# Side-chain changes in a minibinder against a Phascolarctobacterium protein

A tyrosine, offering both an aromatic face and a hydroxyl, stands among lysines and arginines at one end of a largely helical site. The target is a DNA-directed RNA polymerase subunit alpha C-terminal domain-containing protein from Phascolarctobacterium, and the binder has 65 residues in two helices joined by a loop. All structures and binding outcomes are computed, with no experiment behind them.

Target sequence: MDIIELKREYEARIADLNNRISDLESLLERYNHENKTLREDRDRYRKKVRRGREILTGIQKLGDIYLHDELILPKIEFERKINNTTIKSNLLNDVLPKQEATLSFYLEDLDFGVGVANRLKRAGVNTVRELLEKFKNKNELCSNRYLGSRCGDEIIKVLAEKGVDVAQYMDGE

Starting binder: SKKKRKRMEKLVEDFKEGAKRLEELLKDFKEDGDENEEYELFAEGLEAVLAVIEALERVLRRMSR

Backbone model:
Amino acid sequence: MDIIELKREYEARIADLNNRISDLESLLERYNHENKTLREDRDRYRKKVRRGREILTGIQKLGDIYLHDELILPKIEFERKINNTTIKSNLLNDVLPKQEATLSFYLEDLDFGVGVANRLKRAGVNTVRELLEKFKNKNELCSNRYLGSRCGDEIIKVLAEKGVDVAQYMDGE
Amino acid sequence: SKKKRKRMEKLVEDFKEGAKRLEELLKDFKEDGDENEEYELFAEGLEAVLAVIEALERVLRRMSR
Repeated sequence: MDIIELKREYEARIADLNNRISDLESLLERYNHENKTLREDRDRYRKKVRRGREILTGIQKLGDIYLHDELILPKIEFERKINNTTIKSNLLNDVLPKQEATLSFYLEDLDFGVGVANRLKRAGVNTVRELLEKFKNKNELCSNRYLGSRCGDEIIKVLAEKGVDVAQYMDGE
Repeated sequence: SKKKRKRMEKLVEDFKEGAKRLEELLKDFKEDGDENEEYELFAEGLEAVLAVIEALERVLRRMSR
């Protein structure tokens, strides 16, 4: 093998790598543009939902002052739906939801089996925040009178699938 | 009393303003093609507000005798 052939071979490899870099740069630019467009659409949608929630909250405050028994049922149902709207406004794009938003999730709105959901209510927790505050580690979660280890493992799995930070429940080794 | 009636009239106007804002919001959702679950939630809220307005207006009619 002579030096001229080796030089030509390396020059061809460099040209190929430069072409690959150029292709990757073009792909990255397209991805960044698509990401920007999705974020702008998400932000515009979130603004509409926030505006609607503000309107409904203002109306609810008027109702609390002046409305009595004949409107209680629509009021309770309305408040529940507003909380669900907050959960659903974490749209399709979630590699990682905001930690603060996940803390307000109602446990009954997650994909727990019916038995696990009922046991969580009996344990006295209704939101992710309440769950994480009541059970500081996996032993507390799995040793609870109403839950047990099998329910505890499912709870950790479902929370992780919904983007909740479950580091406090992770076993060491 | 006339004072209680005036307060209820103000309340009805406030609920009507809320209903108007909800109607405008629902129009924005519909124009953007976002007739989804959140749209339905706000539409149910509007229905609840309209029912409240109607109930309050019945009370006001009884007070105007």

Each mutant changes the binder and is compared with the working design, the best one so far.

## 1. Leucine 25 to isoleucine, phenylalanine 29 to asparagine

This mutant's predicted binding is far weaker than that of the starting design. In the first helix, Leu25 lies against target Lys48 and Arg51, and Phe29 against target Tyr45 and Lys48. The mutant cannot be docked reliably. Lost nonpolar cover for these long side chains is a plausible cause, though neither change is isolated.

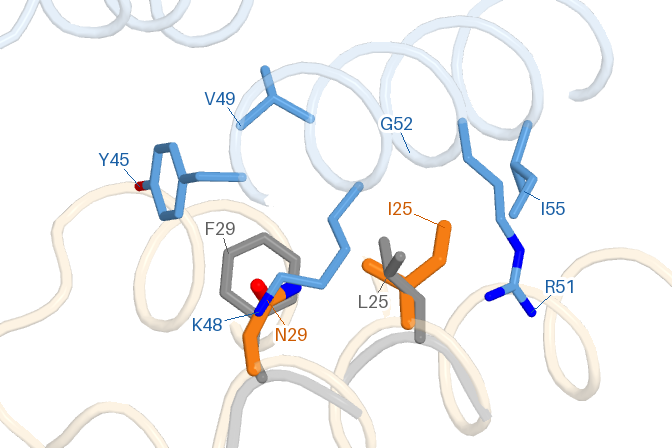
Leucine 25 to isoleucine and phenylalanine 29 to asparagine, overlaid on the earlier pose near target Tyr45, Lys48 and Arg51, with old side chains gray, new ones orange and target residues blue. Each close-up shows one of several predicted models, with close polar atoms joined by dashes; the discussion ignores those that don't recur across predictions.

## 2. Lysine 6 to arginine, glycine 18 to glutamine

With these changes, the binder is predicted to bind more tightly. Position 6, early in the first helix, has no lasting target contact either way. Gly18 only grazes target Ile55 and Ile59, whereas Gln18 rests on Ile59, which binder Phe15 relinquishes. Glutamine may fill a gap and steady the helix, but its share is untested. Both changes enter the working design.

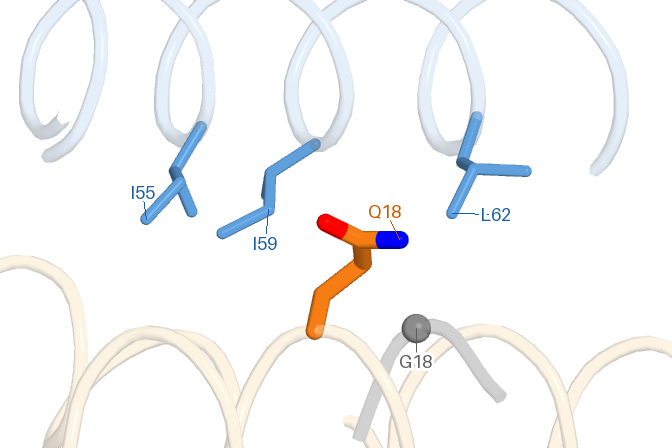
Glycine 18 to glutamine, with target Ile55, Ile59 and Leu62.

## 3. Glutamate 38 to aspartate, alanine 48 to isoleucine

These second-helix changes keep predicted affinity near baseline. The shorter Asp38 retains target Val49 but loses Leu92 and trades a hydrogen bond to Ser89 for one to Tyr45. Ile48 keeps target Phe78 and exchanges Lys81 for Ile82. Neither change is kept.

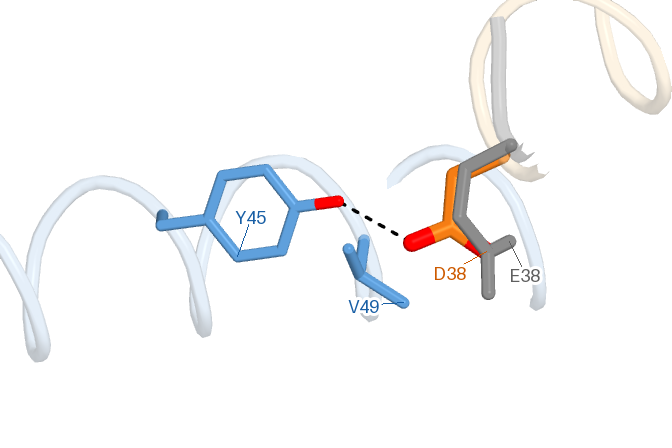
Glutamate 38 to aspartate, with target Tyr45 and Val49 and the old binder overlaid on the new pose.

## 4. Leucine 41 to isoleucine

This mutant is modelled as an equally effective binder. Both isomers meet target Thr85, Lys88 and Ser89 from the second helix, suggesting that branching matters little here. Leucine stays.

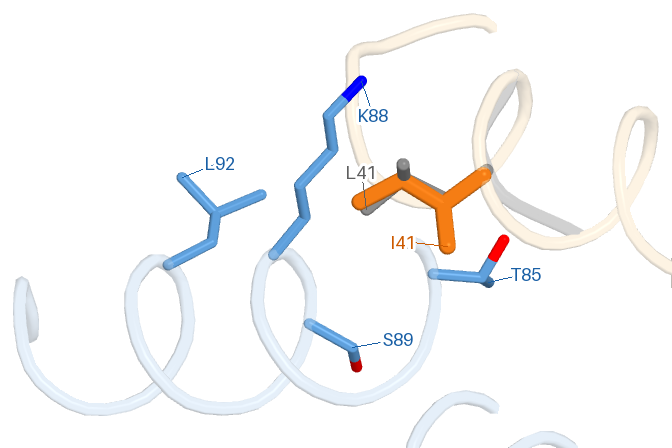
Leucine 41 to isoleucine, with target Thr85, Lys88 and Ser89.

## 5. Phenylalanine 42 to tryptophan, alanine 48 to leucine

The computed verdict for this second-helix pair is essentially no change. The larger ring keeps target Gly52 and Leu56 while exchanging Val49 for Arg53. Leu48 adds target Ile82 to Phe78 and Lys81. The bulk seems to fit without benefit and is not retained.

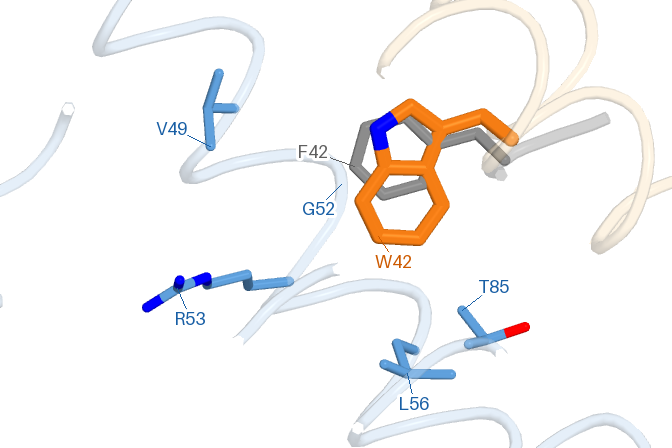
Phenylalanine 42 to tryptophan, with target Val49, Gly52, Arg53 and Leu56.

## 6. Leucine 25 to histidine, valine 49 to methionine

The binder bearing these changes is predicted to engage the target far less tightly. No dependable pose remains. Polar histidine may poorly replace leucine against target Lys48 and Arg51, or methionine may crowd target Ile59, which binder Val49 touches from the second helix. Both are discarded.

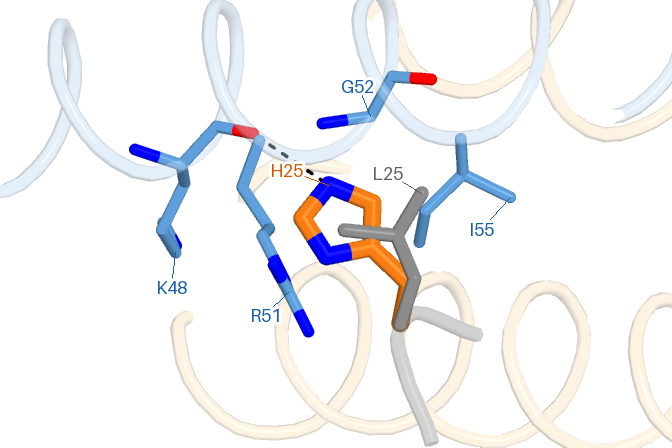
Leucine 25 to histidine, with target Lys48, Arg51 and Ile55.

## 7. Aspartate 28 to glutamine, phenylalanine 29 to aspartate

Predicted binding for this pair is far weaker, and its placement is uncertain. Late in the first helix, Asp28 only brushes target Lys48, while Phe29 covers Tyr45 and Lys48. As in mutant 1, a small polar residue replaces the ring, which points to Phe29 without proving its role. The working design stands.

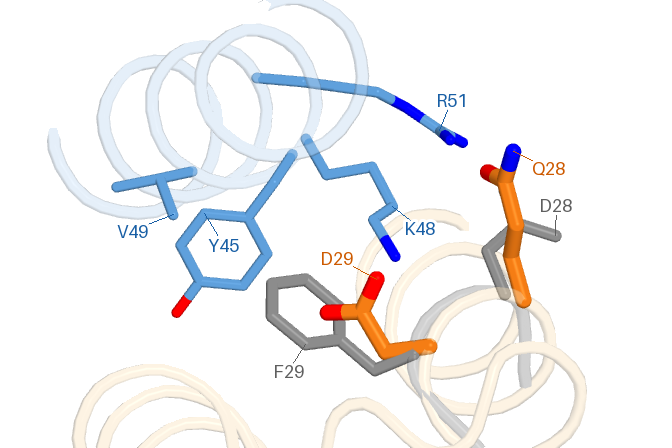
Aspartate 28 to glutamine and phenylalanine 29 to aspartate, overlaid on the earlier pose near target Tyr45, Lys48 and Arg51.

## 8. Phenylalanine 15 to tyrosine, glutamate 24 to alanine

With these first-helix changes, the binder is expected to bind about as tightly. Phe15 sits against hydrophobic target Leu62, Leu67 and Phe78, and tyrosine keeps all but Leu67. Position 24 only skims target Arg51 either way. Neither change advances.

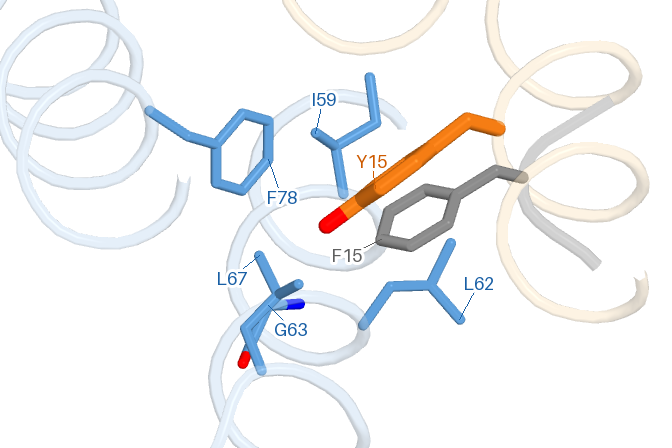
Phenylalanine 15 to tyrosine, with target Leu62, Leu67 and Phe78.

## 9. Phenylalanine 15 to leucine, phenylalanine 42 to serine

Removing both rings leaves computed affinity near baseline. Leu15 only lightly meets target Ile59 and Leu62, and Ser42 gives up target Val49, Gly52 and Leu56. The contacts do not explain this tolerance. Both phenylalanines stay.

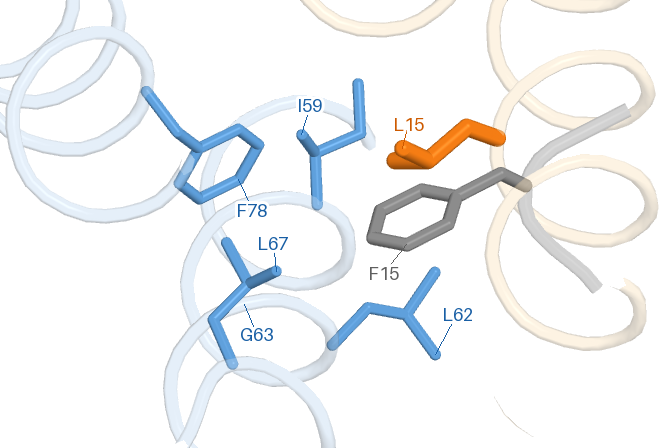
Phenylalanine 15 to leucine, with target Ile59, Leu62, Leu67 and Phe78.

## 10. Leucine 11 to glycine

This mutant is a stronger binder in the prediction. Leu11, in the first helix, rests on target Tyr66, which glycine hardly reaches. However, binder Arg7 now lies against Tyr66 and hydrogen-bonds to the backbone of target Ile65, while binder Asp14 hydrogen-bonds to Tyr66. Removing leucine probably lets these neighbours approach, outweighing glycine's usual cost to a helix. Gly11 joins the working design.

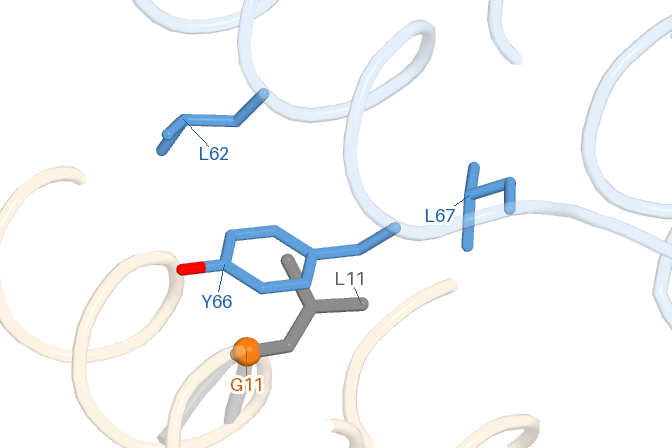
Leucine 11 to glycine, with target Leu62, Tyr66 and Leu67.

## 11. Aspartate 34 to tyrosine, glutamate 38 to leucine

The modelled verdict here is no appreciable change. In the loop, Tyr34 keeps target Tyr45 but forfeits the salt bridge to Lys48. Leu38 loses target Val49 and the hydrogen bond to Ser89, while gaining Tyr45 and Leu92. Binder Asp32 also loses its bridge to target Arg44. New nonpolar contact may offset the polar losses, and neither change is kept.

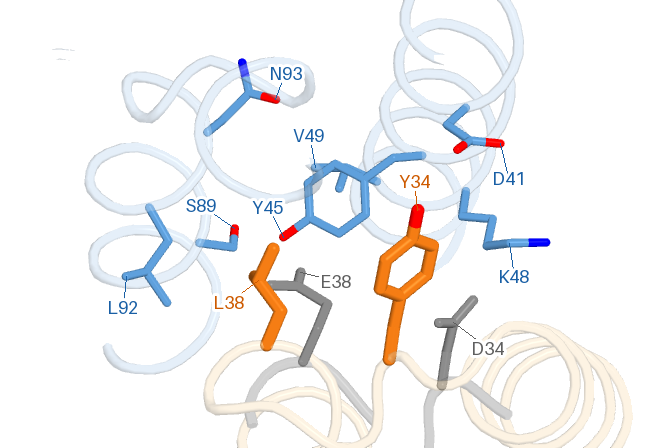
Aspartate 34 to tyrosine and glutamate 38 to leucine, with target Tyr45, Lys48, Ser89 and Leu92.

## 12. Alanine 55 to glutamate, valine 59 to phenylalanine

The binder bearing this pair is predicted to engage the target less tightly. Late in the second helix, Ala55 touches target Pro74, a contact glutamate loses. Phe59 keeps target Leu71 but shifts from Glu70 to Pro74. Distant contacts also disappear, including binder Asp28's salt bridge to target Arg51, so the larger residues may displace the binder. Both are dropped.

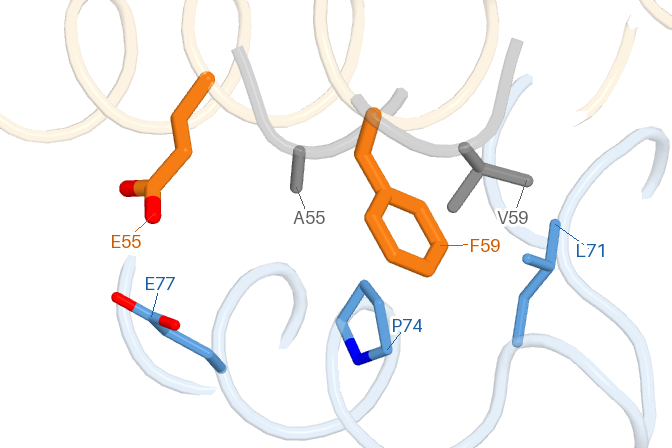
Alanine 55 to glutamate and valine 59 to phenylalanine, with target Leu71, Pro74 and Glu77 and the old binder overlaid on the new pose.

## 13. Alanine 48 to isoleucine

On its own, this change gives predicted binding on par with the working design. Isoleucine adds target Ile82 to alanine's Phe78 and Lys81. As in mutants 3 and 5, a larger hydrophobic residue brings no evident gain, so alanine remains.

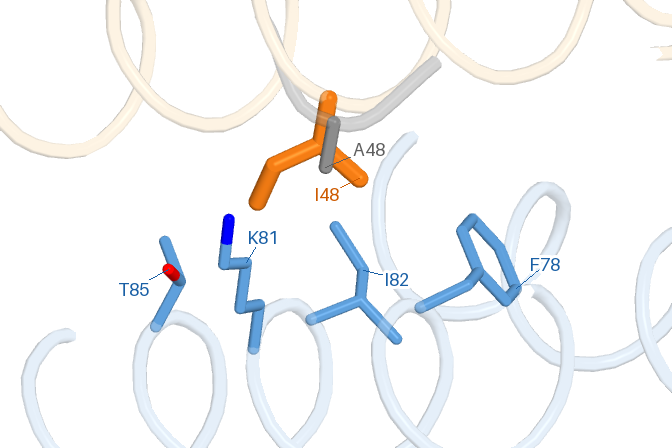
Alanine 48 to isoleucine, with target Phe78, Lys81 and Ile82.

## 14. Glutamate 38 to glutamine, leucine 56 to isoleucine

With these second-helix changes, the binder is modelled to bind more tightly. Gln38 keeps target Val49 and the hydrogen bond to Ser89, adding Leu92 and a bond to the Ser89 backbone. Its amide can donate hydrogen bonds, unlike a carboxylate, which may explain the gain. Ile56 meets target Leu67 and Leu71 as leucine does, but could also contribute. Both are carried forward.

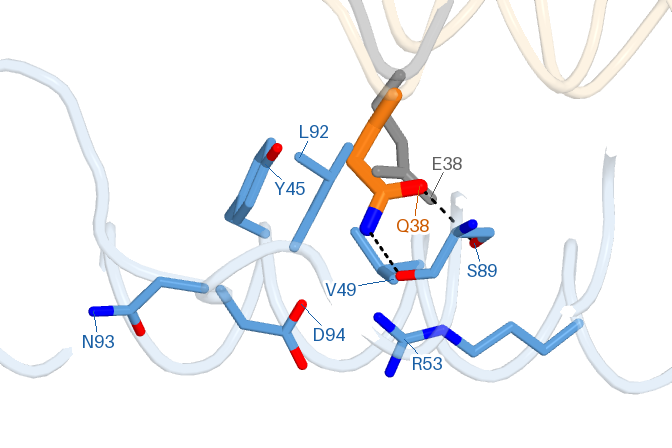
Glutamate 38 to glutamine, with target Val49, Ser89 and Leu92.

## 15. Phenylalanine 42 to isoleucine, glycine 45 to glutamine

This second-helix pair holds predicted affinity near baseline. Ile42 loses the ring's contacts with target Val49, Gly52, Arg53 and Leu56. Gln45 settles against target Leu56, Ile82 and Thr85, which glycine scarcely reaches, and hydrogen-bonds to Thr85. The effects may cancel, although losing Phe42 is also tolerated in mutant 9. Neither is adopted.

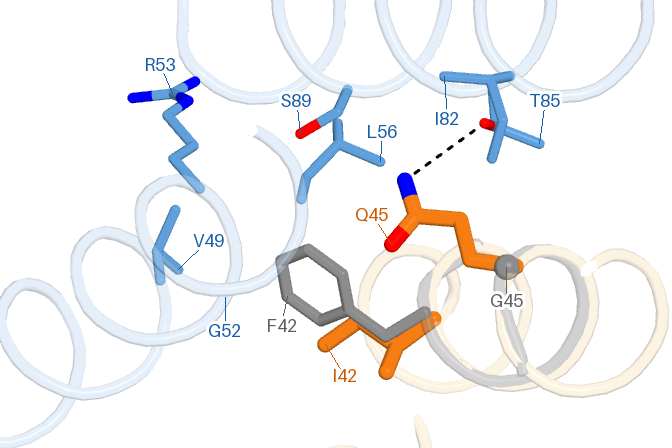
Phenylalanine 42 to isoleucine and glycine 45 to glutamine, with target Val49, Leu56, Ile82 and Thr85.

## 16. Phenylalanine 15 to valine

This mutant is predicted to be a far weaker binder. Phe15 now contacts target Leu62, Tyr66, Leu67 and Phe78, whereas the valine mutant has no trustworthy pose. Since tyrosine and leucine are tolerated in earlier pairs, valine may be too short or too poor a helix former. Phenylalanine stays.

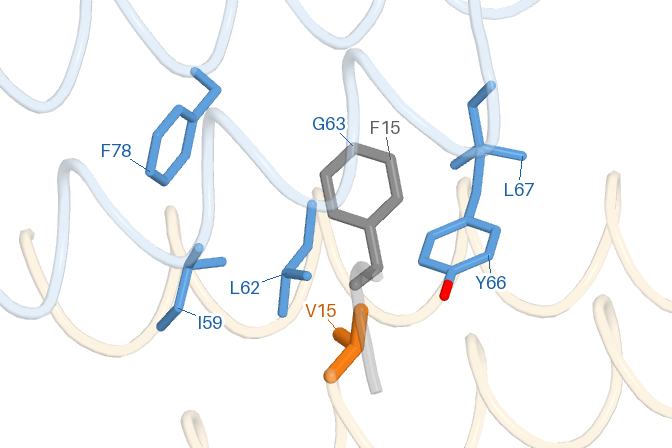
Phenylalanine 15 to valine, with target Leu62, Tyr66, Leu67 and Phe78.

## The final design and what the target favors

Mutant 14 is the best overall, carrying Arg6, Gly11, Gln18, Gln38 and Ile56. Its interface is modelled with confidence, and its predicted binding is far stronger than the starting design's.

Final binder: SKKKRRRMEKGVEDFKEQAKRLEELLKDFKEDGDENEQYELFAEGLEAVLAVIEAIERVLRRMSR

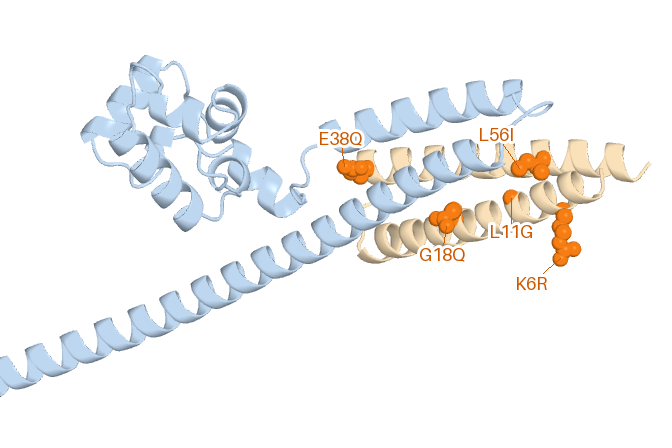
The final complex, with the target pale blue, the binder pale orange and side chains that differ from the start as orange spheres.

The predictions favor a sizeable hydrophobic residue at binder position 15, facing target Leu62, Leu67 and Phe78, with glycine at 11 leaving room around target Tyr66. They also support glutamine at 18 against target Ile59 and at 38 against target Ser89, although each arrives with a second change. Binder Leu25 and Phe29 appear worth preserving over target Tyr45, Lys48 and Arg51, bordered by acidic residues that form salt bridges. Positions 41, 42 and 48 tolerate the replacements tried without predicted gain.

The predictions disfavor valine at 15 and, on evidence from paired changes only, replacement of Leu25, small polar residues at 29, methionine at 49, and glutamate at 55 with phenylalanine at 59.